# Fitting an antibody Fv to an FMN-dependent dehydrogenase

The site on this Actinomycetes FMN-dependent dehydrogenase posed a problem of mixed chemistry. Its strands and loops set aliphatic side chains and prolines among hydroxyls, amides and charges, so a binder had to cover nonpolar surface without stranding polar groups.

Target sequence: MPSYRTVMTITTVVPGRRPEEVEHRARSVAHLEAWDIAIVSAQPRVTARFTASDEEEARAIHERILRAVTEVADVPRSRLAAVIGGRSRYLTPWASRDS

Starting Fv: VH: EVQLVQSGAEVKKPGSSVKVSCKASGGSSSILVLSWVRQAPGQGLEWMGGIVTVFDYINYAQKFQGRVTITADESTSTAYMELSSLRSEDTAVYYCARLDFVDENTFSWGQGTLVTVSS VL: NFMLTQPHSVSESPGKTVTISCTRSSGNIGSTDVYWYQQRPGSAPTTVIYRNTNRPSGVPDRFSGSIDSSSNSASLTISGLKTEDEADYYCQSFDDSTSVWVFGGGTKLTVL

Backbone model:
Amino acid sequence: MPSYRTVMTITTVVPGRRPEEVEHRARSVAHLEAWDIAIVSAQPRVTARFTASDEEEARAIHERILRAVTEVADVPRSRLAAVIGGRSRYLTPWASRDS
Amino acid sequence: EVQLVQSGAEVKKPGSSVKVSCKASGGSSSILVLSWVRQAPGQGLEWMGGIVTVFDYINYAQKFQGRVTITADESTSTAYMELSSLRSEDTAVYYCARLDFVDENTFSWGQGTLVTVSS
Amino acid sequence: NFMLTQPHSVSESPGKTVTISCTRSSGNIGSTDVYWYQQRPGSAPTTVIYRNTNRPSGVPDRFSGSIDSSSNSASLTISGLKTEDEADYYCQSFDDSTSVWVFGGGTKLTVL
């Protein structure tokens, strides 16, 4: 099955919550292949990898992950990417917050 | 708009330690992503290290590894930098610089803290 | 880690244009974001360019940033020079493999 990434900038955890709860919340709503934390140009980046049969399913999973994560953390930016030959290709416009 | 206010100037003896504070206020006052940068008299900017509070991720420049400790307290919106085993060449202005995620992804700088190391 | 090299000083007359270079010693200048800071005597640095080419609010549009892959460099260009532009200018980027900041040595701009 094709692999996808939900790529998030995560800045804070809701008061009274622990950072490890962020990964737990994401894994409670989706089967994740990986959960990676990196610092990219000083910015905290979290990548959740998952599989889906197509882009429509990937978008649905991506939105579930975001919804779960935003219940416990502030996510000013997020993107969905397809993994092709081990490289990310972004598929949807980046979203910074709800309107 | 977040403003960064640093602790006052200090005069220290060689071999002692200094702890400089940097308090964020206004706007979103959380620390989030903050670095410490120093500038010796007549010299350029030198990165010392930084912290990303959400993951307790702390990174130090190799030159300062073992002598510098960076911490943050989000409950008071205050970051700290402690430099130990001070030498005369540690005389510098110490700056904090915070990444603003809300507007433009720019760094805001504190006013600077002069630390003078003399015998 | 890589180094960022800037000219030690530049000077130019009011109304003219100056370009300050920032050359990366290894790796690709375009692989990480480049920032530019202005520092007037006795003051803290302020950001004049973020992420290669963007100006923060309040920075005049006569300030511009660019990247040149062929020379492996970034540039700060200030057109219509004014005496208040007299300051030290630093480029800065990131080595994302080690999550460290790298500063250029700084350039003193004199407006004559």

All structures and binding outcomes here were predicted by a model, and none was measured experimentally. Binder residues carry VH or VL, and unprefixed residues are the target's. Numbering is sequential along each chain and follows no antibody scheme.

## 1. VH N105Y and VL F94L

With VH N105Y and VL F94L, the Fv was far less likely to bind than the start, by the model. VH N105 had hydrogen-bonded to R77, and VL F94 had rested against S41 and A42. The variant could not be placed reliably, so neither mutation could be singled out.

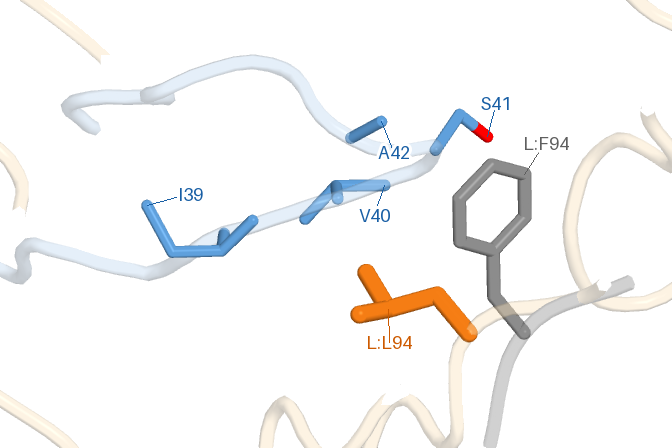
VL F94L near target V40, S41 and A42, with the old side chain gray, the new one orange and target residues blue. Here and below, any dashes link polar atoms that lie close in one sampled model; the text goes by what most predictions agree on, which may be fewer bonds.

## 2. VH V54W and VL F94W

VH V54W with VL F94W also made predicted binding far less likely, and the start remained the current lead. VH V54 had nestled among I10, T11, T12 and P44. Either tryptophan may have been too bulky, although no dependable complex emerged to show it.

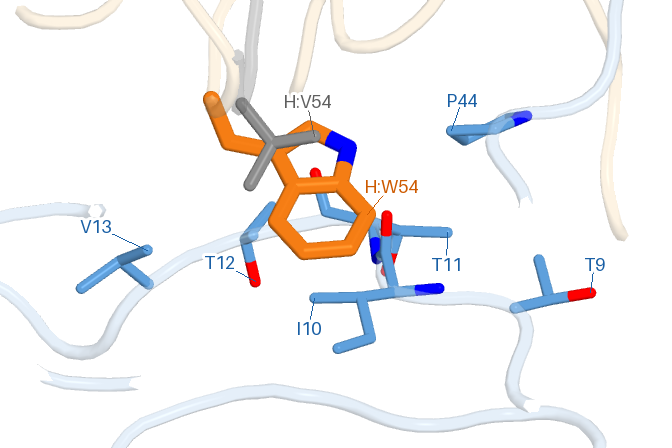
VH V54W, laid onto the earlier pose, among target I10, T11, T12 and P44.

## 3. VH V102E and VL S99A

The model found VH V102E with VL S99A more likely to bind, and this variant became the current lead. VL S99 had only grazed I39, whereas alanine settled against it, plausibly a better match for an aliphatic neighbour. VH position 102 made no consistent contact before or after, but its contribution could not be excluded.

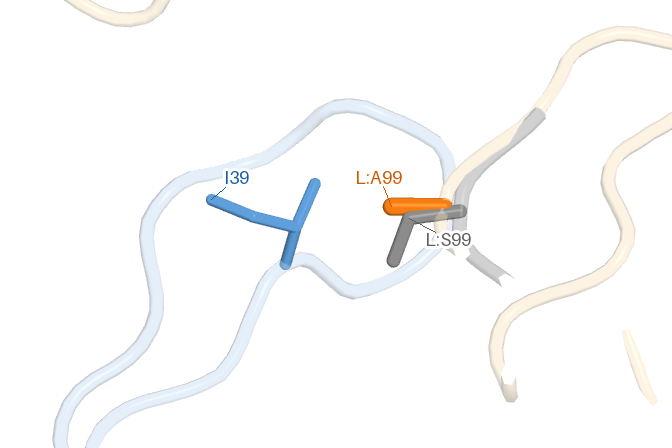
VL S99A beside target I39.

## 4. VH F101Y and VH N105P

VH F101Y and VH N105P left the Fv less likely to bind than the current lead, by the model. In CDR-H3, tyrosine kept T11 and P44 but exchanged T9 for P76. Proline, which cannot donate a hydrogen bond, lost the asparagine's bonds to Q43 and R77. VH F55 gained contact with I39, evidently without compensating.

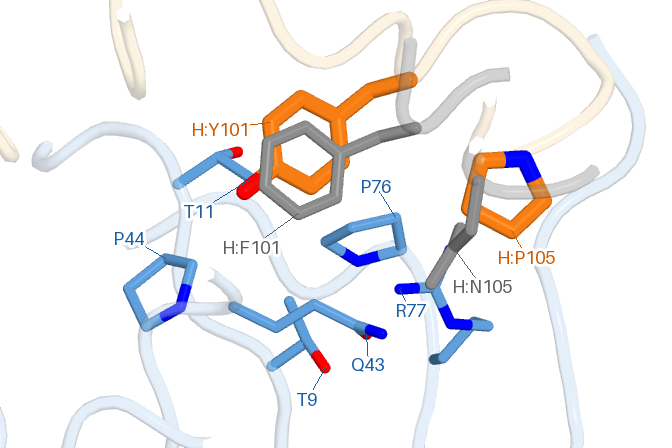
VH F101Y and VH N105P with target T9, T11, Q43, P44, P76 and R77.

## 5. VH V54K, VH Y57I and VL F94L

Combining VH V54K, VH Y57I and VL F94L made modelled binding much less likely. The old residues had covered I10 through T12, P44, I39, S41 and A42, and their replacements gave no trustworthy arrangement. Burying a lysine charge may have been costly, but two aromatic rings were removed as well.

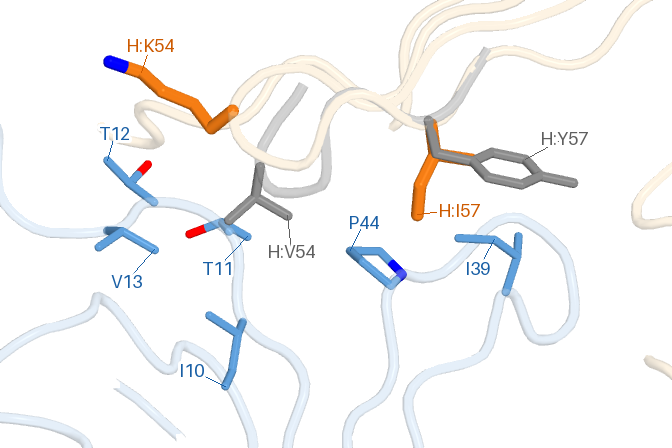
VH V54K and VH Y57I, laid onto the earlier pose, near target T11, T12, I39 and P44.

## 6. VH S30Y, VH V33S and VL D96N

The variant with VH S30Y, VH V33S and VL D96N was more likely to bind, by the model, and all three mutations were carried forward. VH S33 replaced valine's nonpolar contacts at A42 and P44 with a hydrogen bond to the A42 backbone. VL N96 held V40 and the S41 backbone as aspartate had, without the charge. VH Y30 found no lasting partner.

Nearby, VH F101 reached Q43, VH F107 reached A42, and VL D33 bonded to S41 through its side chain instead of its backbone. Better polar pairing around S41 and A42 was a plausible explanation.

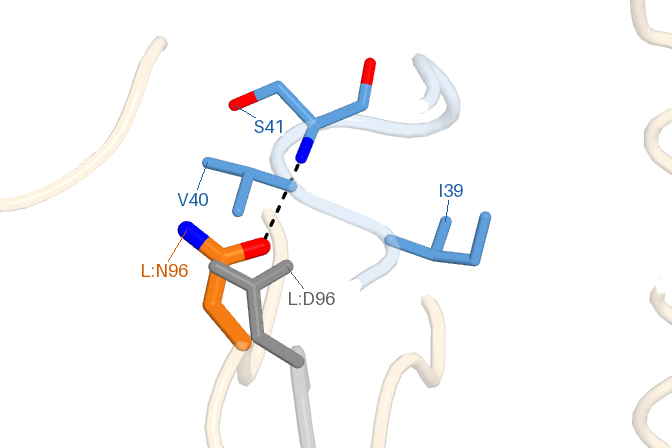
VL D96N beside target I39, V40 and S41.

## 7. VH F107Y and VL D33L

Predicted binding became far less likely with VH F107Y and VL D33L. Leucine still touched S41 but could not hydrogen-bond to it, and tyrosine only brushed S41 and A42 where phenylalanine had pressed against A42. VH L99 also lost A42, and the bonds from VH F101 to R77 and VH N105 to Q43 disappeared, suggesting a wider disturbance of CDR-H3.

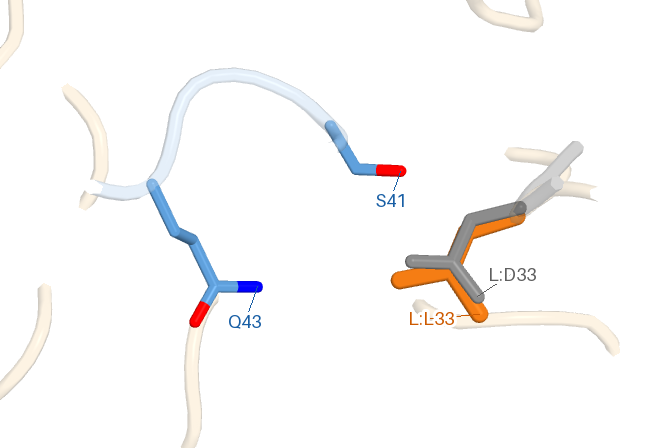
VL D33L near target S41 and Q43.

## 8. VH S33Y and VH F101Q

VH S33Y with VH F101Q was much less likely to bind, according to the model. The serine had bonded to the A42 backbone, and the phenylalanine had spanned T9, T11, Q43 and P44. With no reliable new structure, crowding by tyrosine and loss of nonpolar cover both remained conjectures.

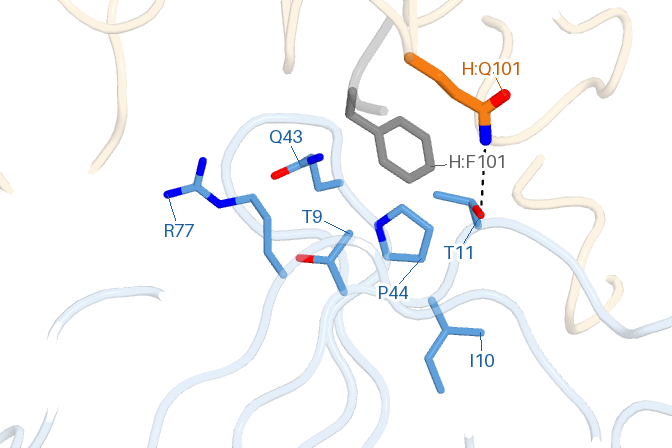
VH F101Q among target T9, T11, Q43, P44 and R77.

## 9. VH L99I, VH F101L and VH N105G

VH L99I, VH F101L and VH N105G left the Fv about as likely to bind, by the model, and were not kept. Isoleucine preserved the contacts with A42 and Q43, while leucine retained all of phenylalanine's except T9. Glycine gave up the bond to Q43, but VH E104 formed a salt bridge with R77, and VL W101 replaced VH F107 against A42. Gains and losses appeared to balance.

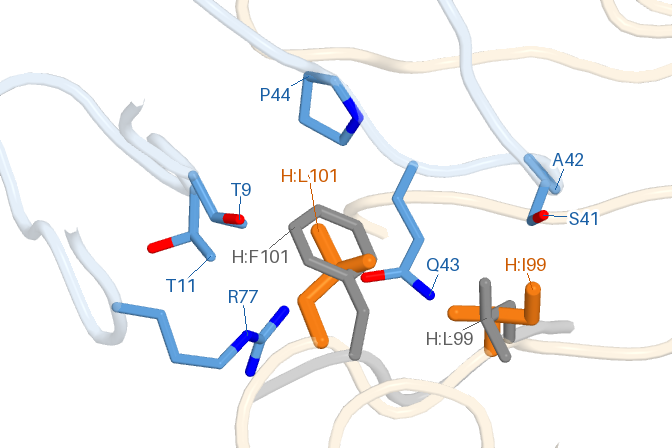
VH F101L and VH L99I with target T9, T11, A42, Q43, P44 and R77.

## 10. VH Y30G, VH E102D and VL F94D

The model judged VH Y30G, VH E102D and VL F94D together far less likely to bind. Neither VH position engaged the target consistently in either form. VL D94 traded ring contact with S41 for a bond to its backbone, while VL N96 lost its own bond there. VH F55 also lost P19, and VH F101 its bond to R77. The new polar contact seemed a poor substitute for the ring, though the VH mutations could have acted indirectly.

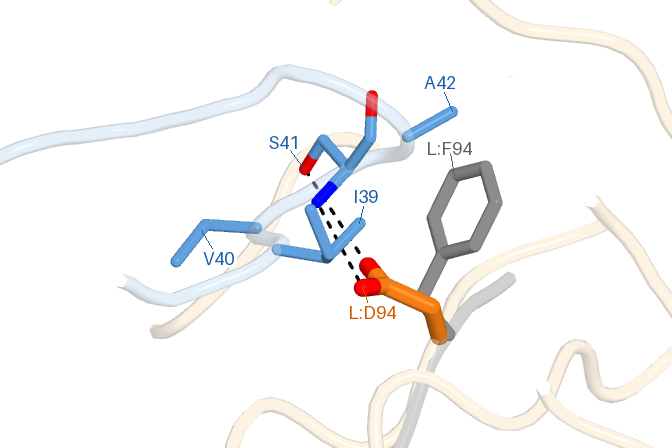
VL F94D beside target V40, S41 and A42.

## 11. VH L32F, VH F55G and VL D33K

With VH L32F, VH F55G and VL D33K, computed binding was far less likely. VH L32 had touched T11, VL D33 had bonded to S41, and VH F55 had covered P19, I37, P44 and V46. Glycine presumably left that hydrophobic patch bare, but no credible complex was available to weigh this against the added bulk and reversed charge.

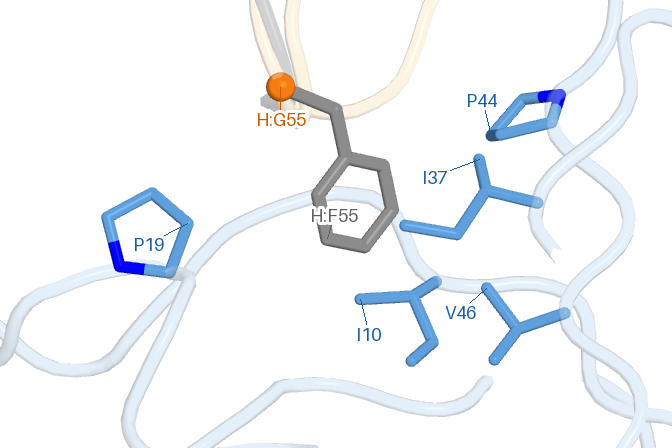
VH F55G, laid onto the earlier pose, facing target I10, P19, I37, P44 and V46.

## 12. VH Y30R and VH Y57F

VH Y30R and VH Y57F made the Fv more likely to bind, by the model, and it became the current lead. Where tyrosine had lacked a partner, VH R30 lay against T12, hydrogen-bonded to it and formed a salt bridge with D74. VH F57 kept I39 without the hydroxyl. VH E102 gained T11 and P76, while VH V54 lost P44 and VH L99 lost Q43. Arginine's reach and charge offered the readiest explanation, although it was not tested alone.

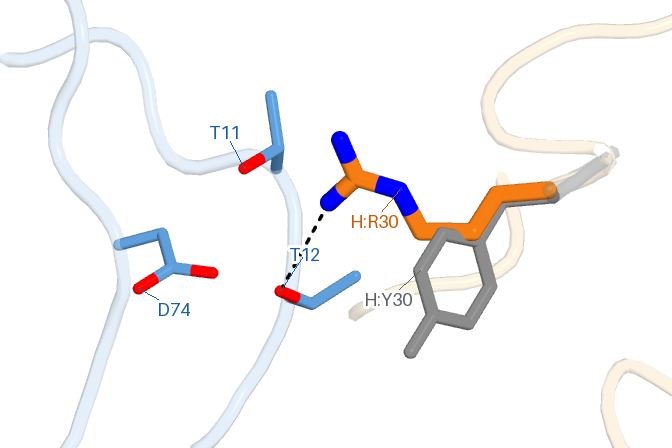
VH Y30R with target T11, T12 and D74.

## 13. VH R30N and VL D33Y

Against the new lead, VH R30N with VL D33Y was predicted to be far less likely to bind. The shorter, neutral asparagine lost D74 and only skimmed T12, while tyrosine gave up the bond to S41. VH V54 regained P44, but VH E102 lost T11. Losing polar anchors on both chains probably accounted for the decline.

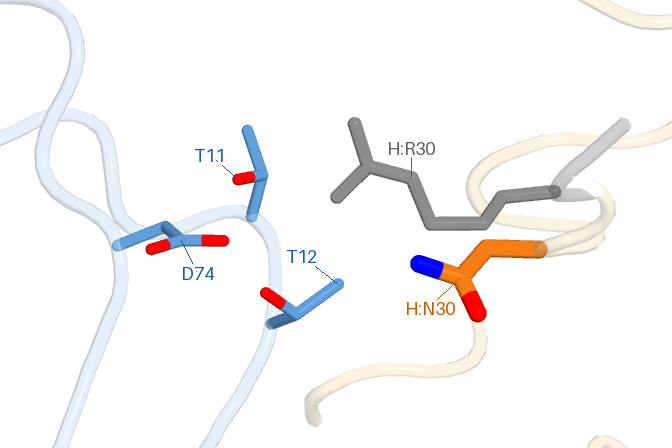
VH R30N with target T11, T12 and D74.

## 14. VH F101N and VL N96I

Modelled binding was less likely after VH F101N and VL N96I. VH N101 kept T11 and bonded to Q43 but lost T9, P44 and R77. VL I96, lacking a polar side chain, held neither V40 nor S41. VH N105 gained a bond to R77, yet VL R51 came close to that like charge, and VH L32 and VH E102 lost T11. Either mutation could have caused the rearrangement.

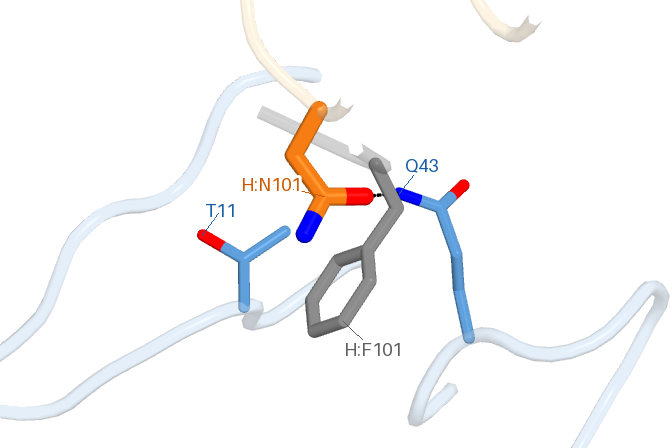
VH F101N near target T11 and Q43, with the old binder laid onto the new pose.

## 15. VH V52I, VL F94H and VL N96W

VH V52I, VL F94H and VL N96W gave a variant much less likely to bind, by the model. VH V52 had contacted I39 and P44, and the two VL residues had held V40 through A42. Added bulk or lost hydrogen bonding may have interfered, but the variant's placement was too uncertain to tell.

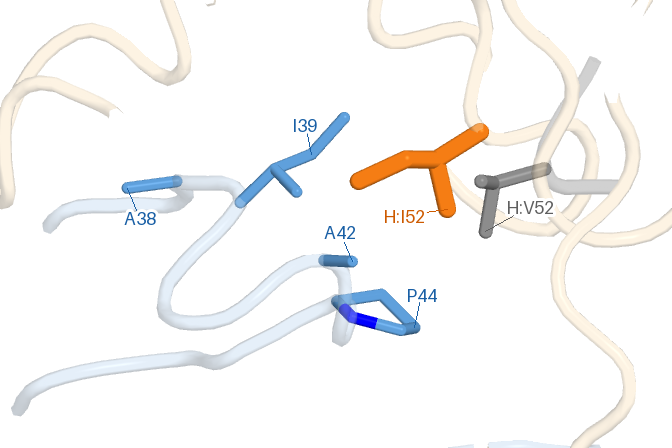
VH V52I near target I39, A42 and P44.

## The final design and what the target wants

Variant 12 was the best design, far more likely to bind than the start by the model, with a confidently predicted interface. It carried VH S30R, VH V33S, VH Y57F, VH V102E, VL D96N and VL S99A.

Final Fv: VH: EVQLVQSGAEVKKPGSSVKVSCKASGGSSRILSLSWVRQAPGQGLEWMGGIVTVFDFINYAQKFQGRVTITADESTSTAYMELSSLRSEDTAVYYCARLDFEDENTFSWGQGTLVTVSS VL: NFMLTQPHSVSESPGKTVTISCTRSSGNIGSTDVYWYQQRPGSAPTTVIYRNTNRPSGVPDRFSGSIDSSSNSASLTISGLKTEDEADYYCQSFDNSTAVWVFGGGTKLTVL

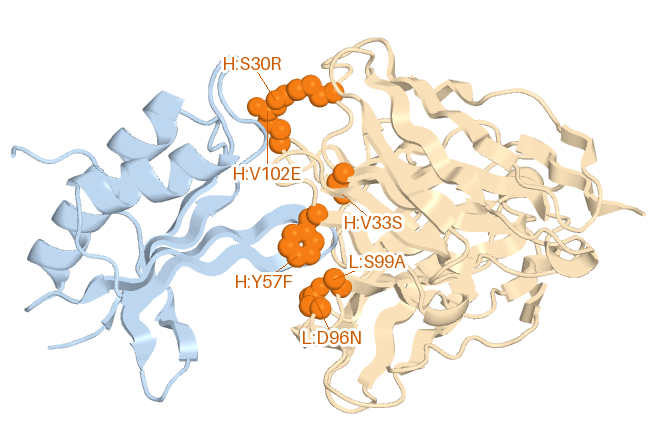
The final complex, with the target pale blue, the binder pale orange and side chains that differ from the start as orange spheres.

Because mutations always came in groups, preferences at single positions remained inferences. The predictions favored a nonpolar centre: an aromatic VH F55 over I10, P19, I37, P44 and V46, compact valines at VH 52 and VH 54, and VH F57 and VL A99 against I39. VH 101 suited a hydrophobic residue across T11, Q43 and P44, with leucine tolerated in one combination.

Around that centre, they favored specific polar partners: a long cation at VH 30 for T12 and D74, a small hydroxyl at VH 33 for the A42 backbone, and VL D33 and VL N96 for S41, beside the ring of VL F94.

They disfavored every variant that replaced VL F94 or VL D33, as well as those that put bulk or charge at VH 54, removed the VH F55 ring, placed a polar amide at VH 101, or put a large hydrophobic side chain at VH 33 or VL 96.